The target was an HNH nuclease domain-containing protein from Micrococcaceae.

Target sequence: MTPAPEDRFWSKVIKGPRPDDCWLWGAAVSDDGYGRFTLNADGRTQAVRPHRFAFHLVHGVPMESFGALMHRCDVPICVRVTAGTDTHLDPGTNRENMADRLVKGRDANGSMFRWRGFSRALFADRSRLLRDEVRVHGWDREERIRALISGADPEAPTLF

Starting minibinder sequence: SKEAKKIREEIALKLLNIAVDVQIIMNRLMKILKELQEKGLDKELQKEIIESLKISYKILKEIFKIIDMLYKINAIEEALEQ

Structure prediction before any mutation:
Amino acid sequence: MTPAPEDRFWSKVIKGPRPDDCWLWGAAVSDDGYGRFTLNADGRTQAVRPHRFAFHLVHGVPMESFGALMHRCDVPICVRVTAGTDTHLDPGTNRENMADRLVKGRDANGSMFRWRGFSRALFADRSRLLRDEVRVHGWDREERIRALISGADPEAPTLF
Amino acid sequence: SKEAKKIREEIALKLLNIAVDVQIIMNRLMKILKELQEKGLDKELQKEIIESLKISYKILKEIFKIIDMLYKINAIEEALEQ
Repeated sequence: MTPAPEDRFWSKVIKGPRPDDCWLWGAAVSDDGYGRFTLNADGRTQAVRPHRFAFHLVHGVPMESFGALMHRCDVPICVRVTAGTDTHLDPGTNRENMADRLVKGRDANGSMFRWRGFSRALFADRSRLLRDEVRVHGWDREERIRALISGADPEAPTLF
Repeated sequence: SKEAKKIREEIALKLLNIAVDVQIIMNRLMKILKELQEKGLDKELQKEIIESLKISYKILKEIFKIIDMLYKINAIEEALEQ
């Protein structure tokens, strides 16, 4: 018997050790820095975004029934979708506010070291480094993963 | 050329790994600083840590500027070849 797509999908996810940590995609990453999960059904191969597939699985809705998902964590390969408030993915009704924050973050206080607003190539490289890290080491090198996720601690002194 | 583009991409990746290491050092310093501030200890050491964080922040900004320039060169070359 072939494993269900659901089981195969979750087998590629590496969950962080803390209650609010990201759940990181450990497989294919596309050139745009988002993940890729391949489905084979009815003799056809279909590629989907892992975070969208996770949303489909958790909420029991077809992928075409919901629009863009926004990452609260700003980690494109995070797939932490839950029914509760600890989810990292929201439907995109506040997409304009998130885009505005990304633009302002580069200029306002140097939070661009949180990876937002960089070139497409750098954005994708960050995702690949993070994917490679968790694939090989899981979360054993937690300091490196946390640096890749956020850069600076959000509660860091406002000395800059 | 294809070789030059590949070398620039390899340099960018090396710089990105260095930036991650700088960020790790900054995170450790911020943790120490927070602990000293909460205990009200070693105000001169606190100043030294703050200045070190400022320097590290400048280094990090310069690293990302260099990475951006490398990718800009790649984009310019690609446009000229078309």

All structures and effects on binding described here were computed rather than measured.

## Variant 1: L16->E and D68->L

Binder L16, on helix 1, lay against target W115, L122, D125 and L129, while D68, on helix 2, grazed target S119. Together the swaps were predicted to diminish binding. L68 reached target L122, but E16 lost W115 and L122 and sat near D125, suggesting a cost from charge repulsion and lost hydrophobic contact.

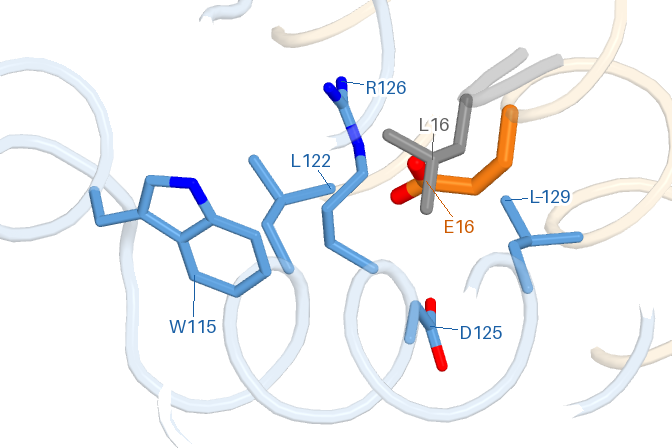
L16->E, with the old side chain gray, the new one orange, and target W115, L122, D125 and L129 blue. Dashes in these pictures mark polar contacts in a single prediction; the description keeps to bonds found in a majority of the models.

## Variant 2: R28->K

Binder R28, on helix 1, formed a salt bridge with target E143. With lysine, predicted affinity decreased. The bridge persisted, so the contacts did not explain the loss, although arginine's broader guanidinium group may pair better with the carboxylate.

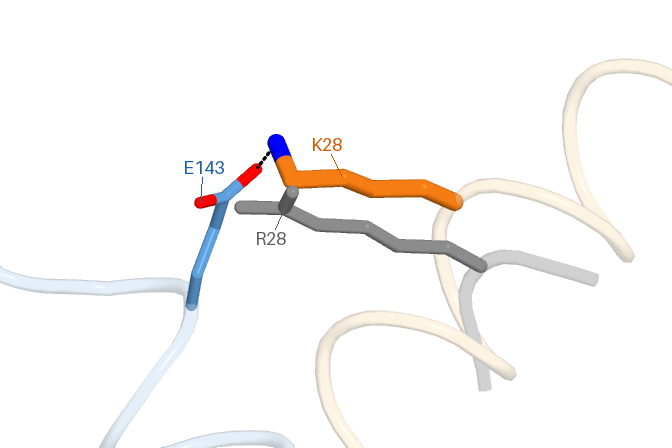
R28->K beside target E143.

## Variant 3: R28->E

This swap reversed the charge facing target E143. The predicted effect was strongly negative. E28 made no lasting contact, probably because attraction had become repulsion, and a new salt bridge between binder D21 and target R144 did not compensate.

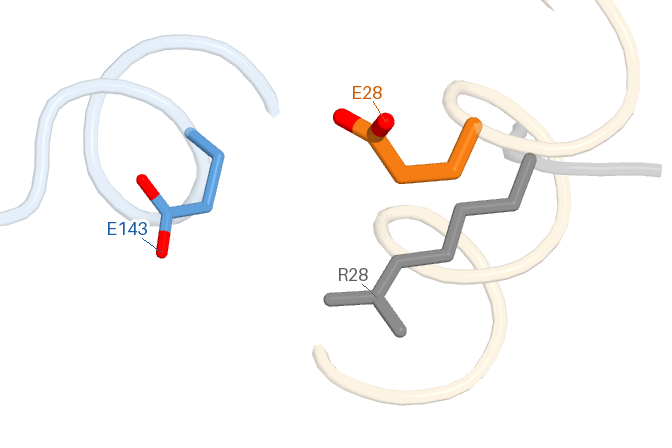
R28->E beside target E143.

## Variant 4: Y71->N

Binder Y71, on helix 2, touched target A121 and hydrogen-bonded to D125. The variant ranked lower than the parent. N71 bonded to target S119 instead, and was presumably too short to reproduce tyrosine's interactions.

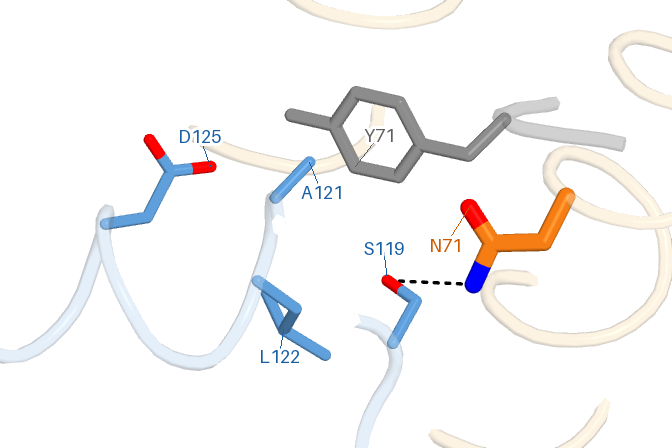
Y71->N with target S119, A121 and D125.

## Variant 5: L16->M

Methionine replaced the binder leucine nestled among target W115, L122, D125 and L129. The swap was expected to hurt binding. M16 kept those neighbors and added target R126, so lost contacts were not the explanation; ordering a more flexible side chain may have carried a cost.

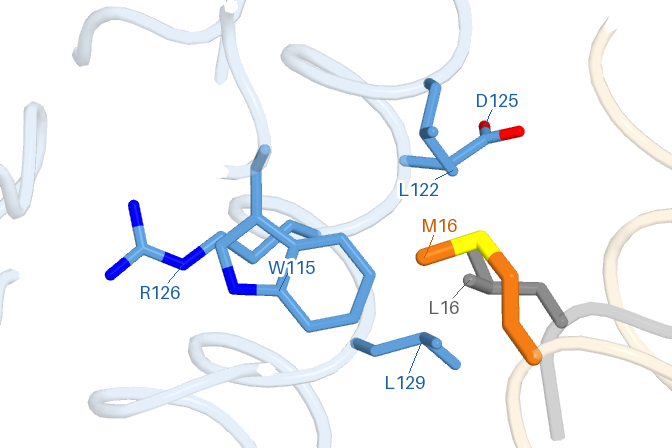
L16->M with target W115, L122, D125, R126 and L129.

## Variant 6: L13->V and F64->A

Binder L13, on helix 1, touched target L129, and F64, on helix 2, met target F113, W115, F118 and L122. Predicted affinity was essentially unchanged, and the parent was retained. V13 lost steady contact and A64 only brushed target F118. The binder shifted position, perhaps offsetting these losses.

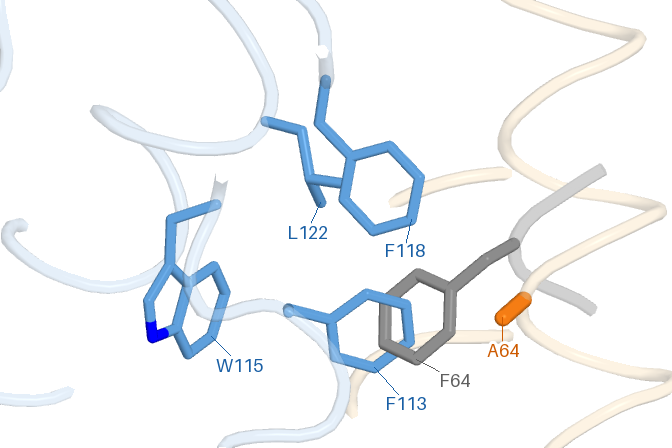
F64->A with target F113, W115, F118 and L122.

## Variant 7: I50->L

Binder I50, on helix 2, had no persistent target contact. The predicted effect was neutral, and the swap was not kept. L50 was equally uninvolved, as might be expected of a conservative change outside the contact surface.

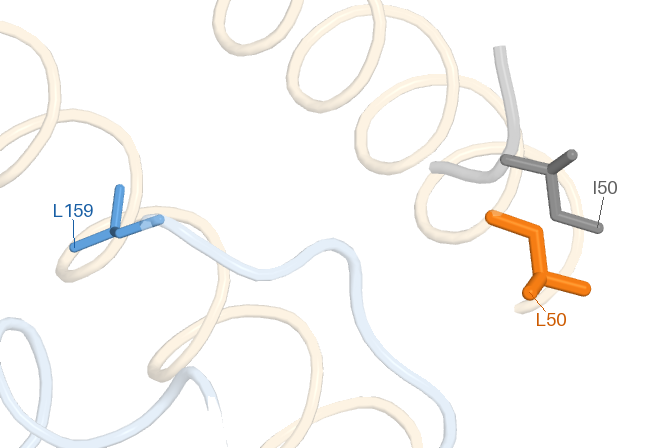
I50->L with target L159.

## Variant 8: L13->P and N27->S

On binder helix 1, L13 rested on target L129 and N27 skimmed target A147. The pair was predicted to diminish binding. P13 only grazed target D125 and L129, S27 had no stable partner, and binder I67 lost target L122. Proline may have distorted the helix, though its effect was not isolated.

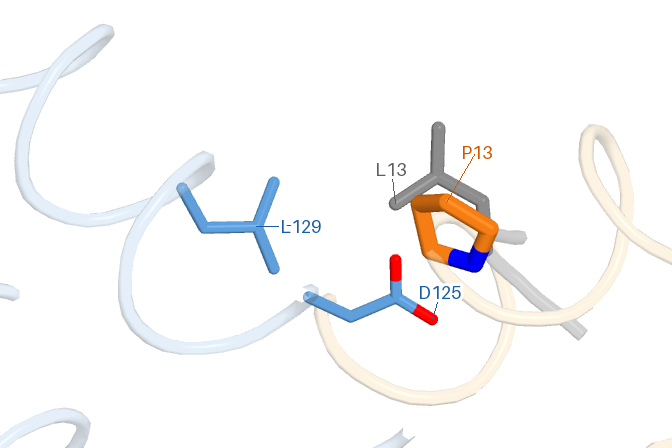
L13->P with target D125 and L129.

## Variant 9: R28->A and M30->L

Binder R28 paired with target E143, while nearby M30 lightly touched target A156. This variant ranked lower. Neither new residue held a target contact, and the binder moved. Loss of the salt bridge was a plausible cause, given the earlier sensitivity of position 28.

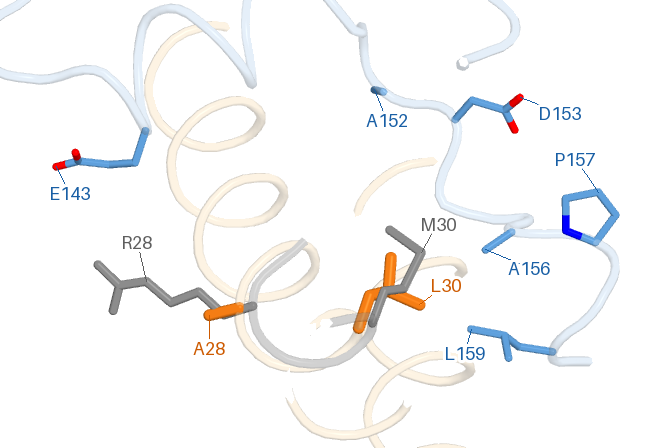
R28->A and M30->L with target E143, A156 and L159.

## Variant 10: Q23->L

Binder Q23, on helix 1, lay against target A147 and G151. Leucine was predicted to boost binding, and this variant became the parent. L23 kept G151 and traded A147 for target W115, while binder Y71 gained target L122. A nonpolar side chain probably suited the tryptophan ring better than an amide did.

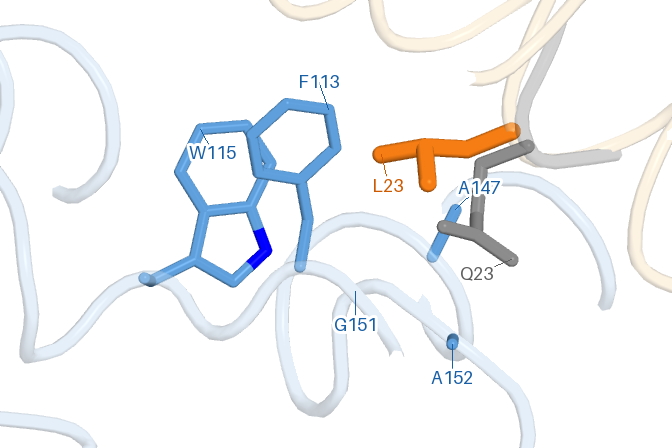
Q23->L with target W115, A147 and G151.

## Variant 11: N27->K

In the new parent, binder N27 hydrogen-bonded to the backbone of target G151 and D153 and touched A152. The variant ranked about level and was set aside. K27 met target A147 and bonded to S150, and binder D68 bonded to target S119, apparently balancing what was lost.

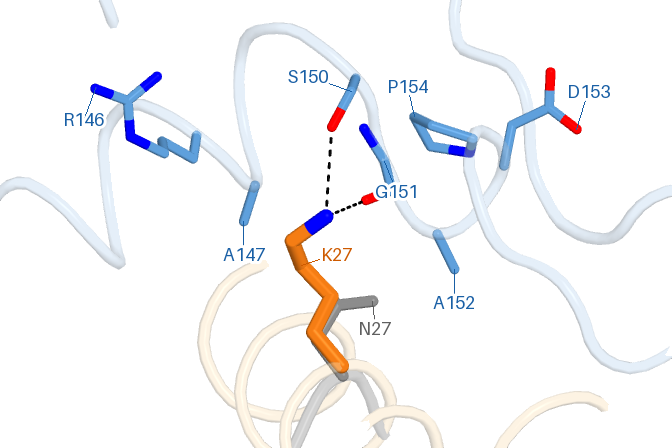
N27->K with target A147, S150, G151 and D153.

## Variant 12: M30->W and K34->V

On binder helix 1, M30 now contacted target A156 and L159, and K34 just reached target E155. Predicted affinity scarcely moved, and neither swap was kept. W30 spread over target D153, E155, A156 and P157, while V34 made no lasting contact. Covering more of this partly acidic loop seemed to offer little.

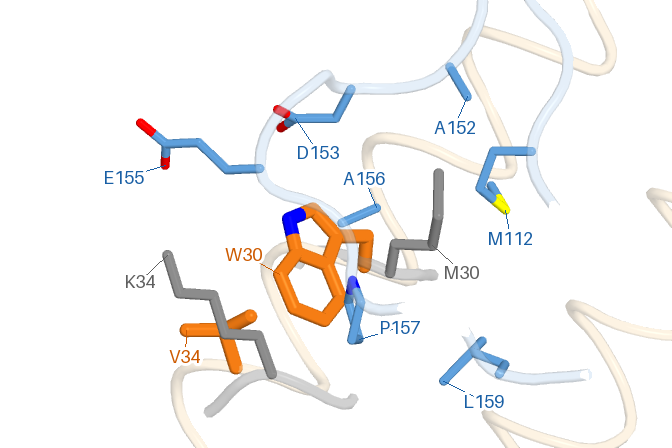
M30->W and K34->V with target D153, E155, A156 and P157.

## Variant 13: Y57->K

Binder Y57, on helix 2, leaned on target F113. Predicted affinity increased, and the swap was carried forward. K57 hydrogen-bonded to the backbone of target S111, and binder V20 gained contact with target R144. Lysine's flexible reach may have brought its amine to an accessible carbonyl.

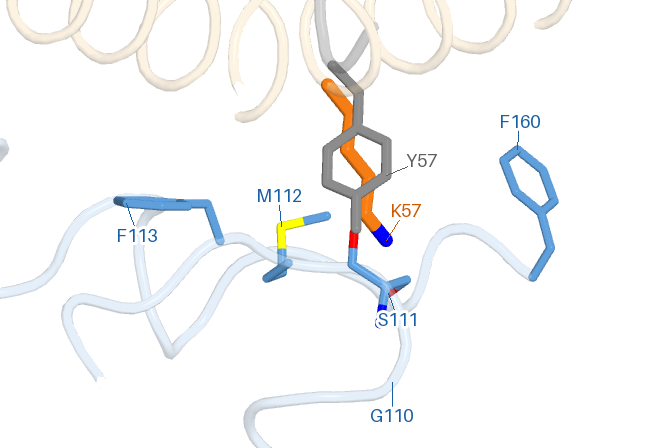
Y57->K with target S111, F113 and F160.

## Variant 14: I11->Q and L23->F

On binder helix 1, I11 had no regular target partner, whereas L23 touched target F113, W115 and G151. The combination was expected to help binding and became the parent. F23 kept those contacts and added target A152, while Q11 remained unengaged. The aromatic ring probably filled the site better, but the swaps were not tested separately.

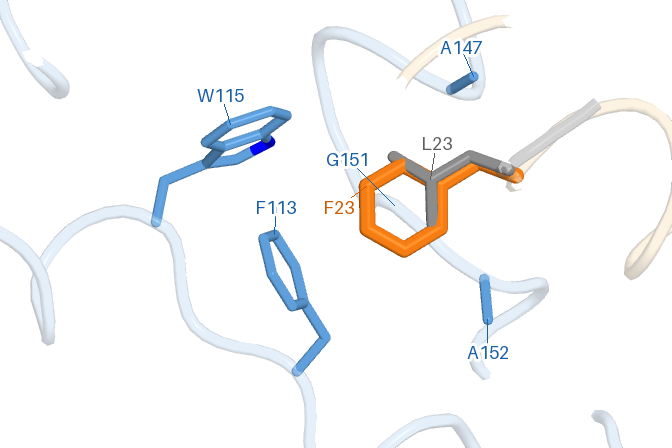
L23->F with target F113, W115, G151 and A152.

## Variant 15: N27->E

Binder N27 bonded to the backbone of target G151 and D153 and lay against A152 and D153. Predicted affinity decreased sharply. E27 found no stable partner and the binder shifted, pulling F23 from target W115 and F64 from target F113. Because lysine had been tolerated without those backbone bonds, negative charge near D153 and the loop carbonyls was the likelier problem.

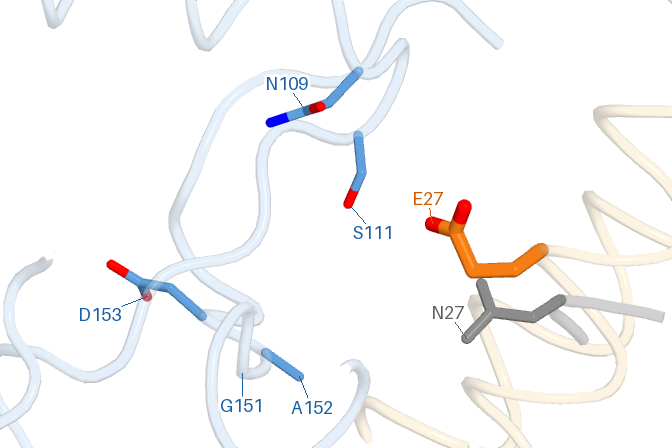
N27->E with target G151, A152 and D153.

## Variant 16: L16->R and I67->Y

Binder L16 contacted target W115, D125 and L129, and I67, on helix 2, touched target L122. The variant ranked far lower. It could not be placed reliably on the target, so its contacts were unknown. A bulky charge in a largely hydrophobic site may have been responsible, as may crowding by tyrosine.

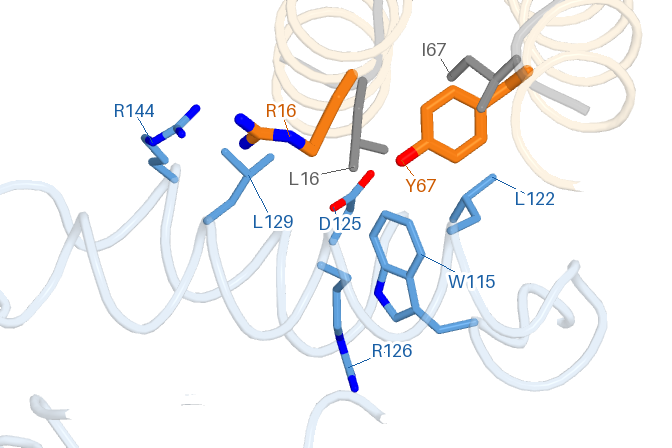
L16->R and I67->Y, overlaid on the parent's pose, with target W115, L122, D125 and L129.

## Variant 17: L16->V

This swap shortened the binder side chain facing target W115, D125 and L129. It was predicted to diminish binding greatly. V16 touched target W115, L122 and L129 but lost D125, and the binder settled differently. Valine's shorter reach and weaker helix preference were both possible causes.

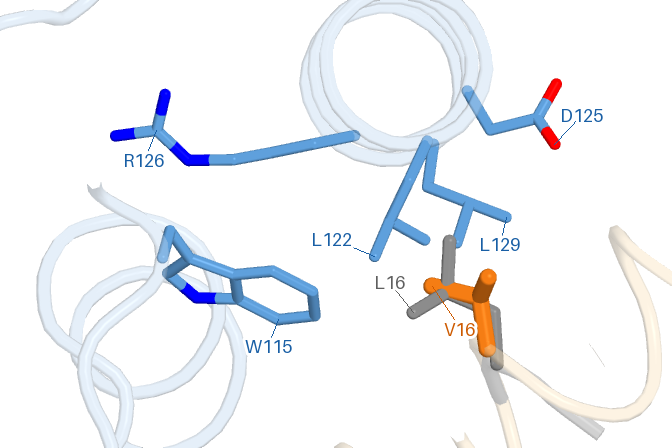
L16->V with target W115, L122, D125 and L129.

## Final design

Variant 14 was the best overall and ranked far higher than the start, with a confidently predicted interface. It carried I11->Q, Q23->F (by way of leucine) and Y57->K.

Final sequence: SKEAKKIREEQALKLLNIAVDVFIIMNRLMKILKELQEKGLDKELQKEIIESLKISKKILKEIFKIIDMLYKINAIEEALEQ

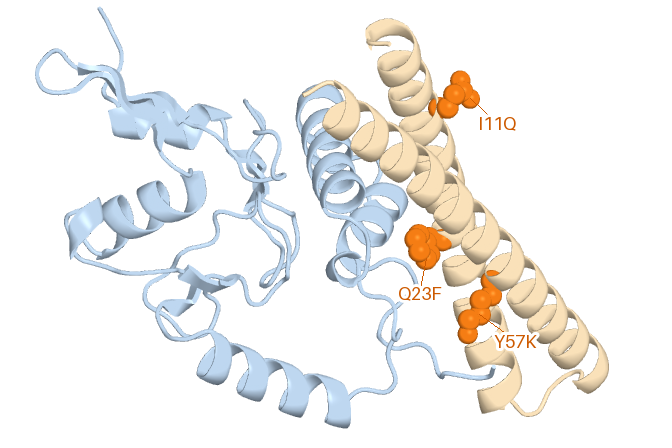
The final complex, with the target pale blue, the binder pale orange, and side chains that differ from the start as orange spheres.

## What the predictions favored

The predictions favored a hydrophobic center around target W115. Binder position 16 did best with leucine, and even methionine and valine fell short. Position 23 preferred a sizeable nonpolar residue, with phenylalanine in the best design. Binder L13, V20, I24, M30, F64 and I67 supplied the surrounding packing, although L13 and F64 could be trimmed together at little predicted cost.

Around this center, the favored polar residues were binder R28 opposite target E143, Y71 bonded to target D125, and asparagine or lysine at position 27 near target G151. Binder N17 bonded to target R144 but was never varied. Lysine outranked tyrosine at position 57, though in the final model it lay against target F160, leaving the role of its earlier backbone bond uncertain.

The predictions argued against acidic residues at binder positions 27 and 28, replacing L16 or R28, and shortening Y71 to asparagine. Charge at position 16 and proline in helix 1 also appeared unfavorable, on evidence from paired swaps only.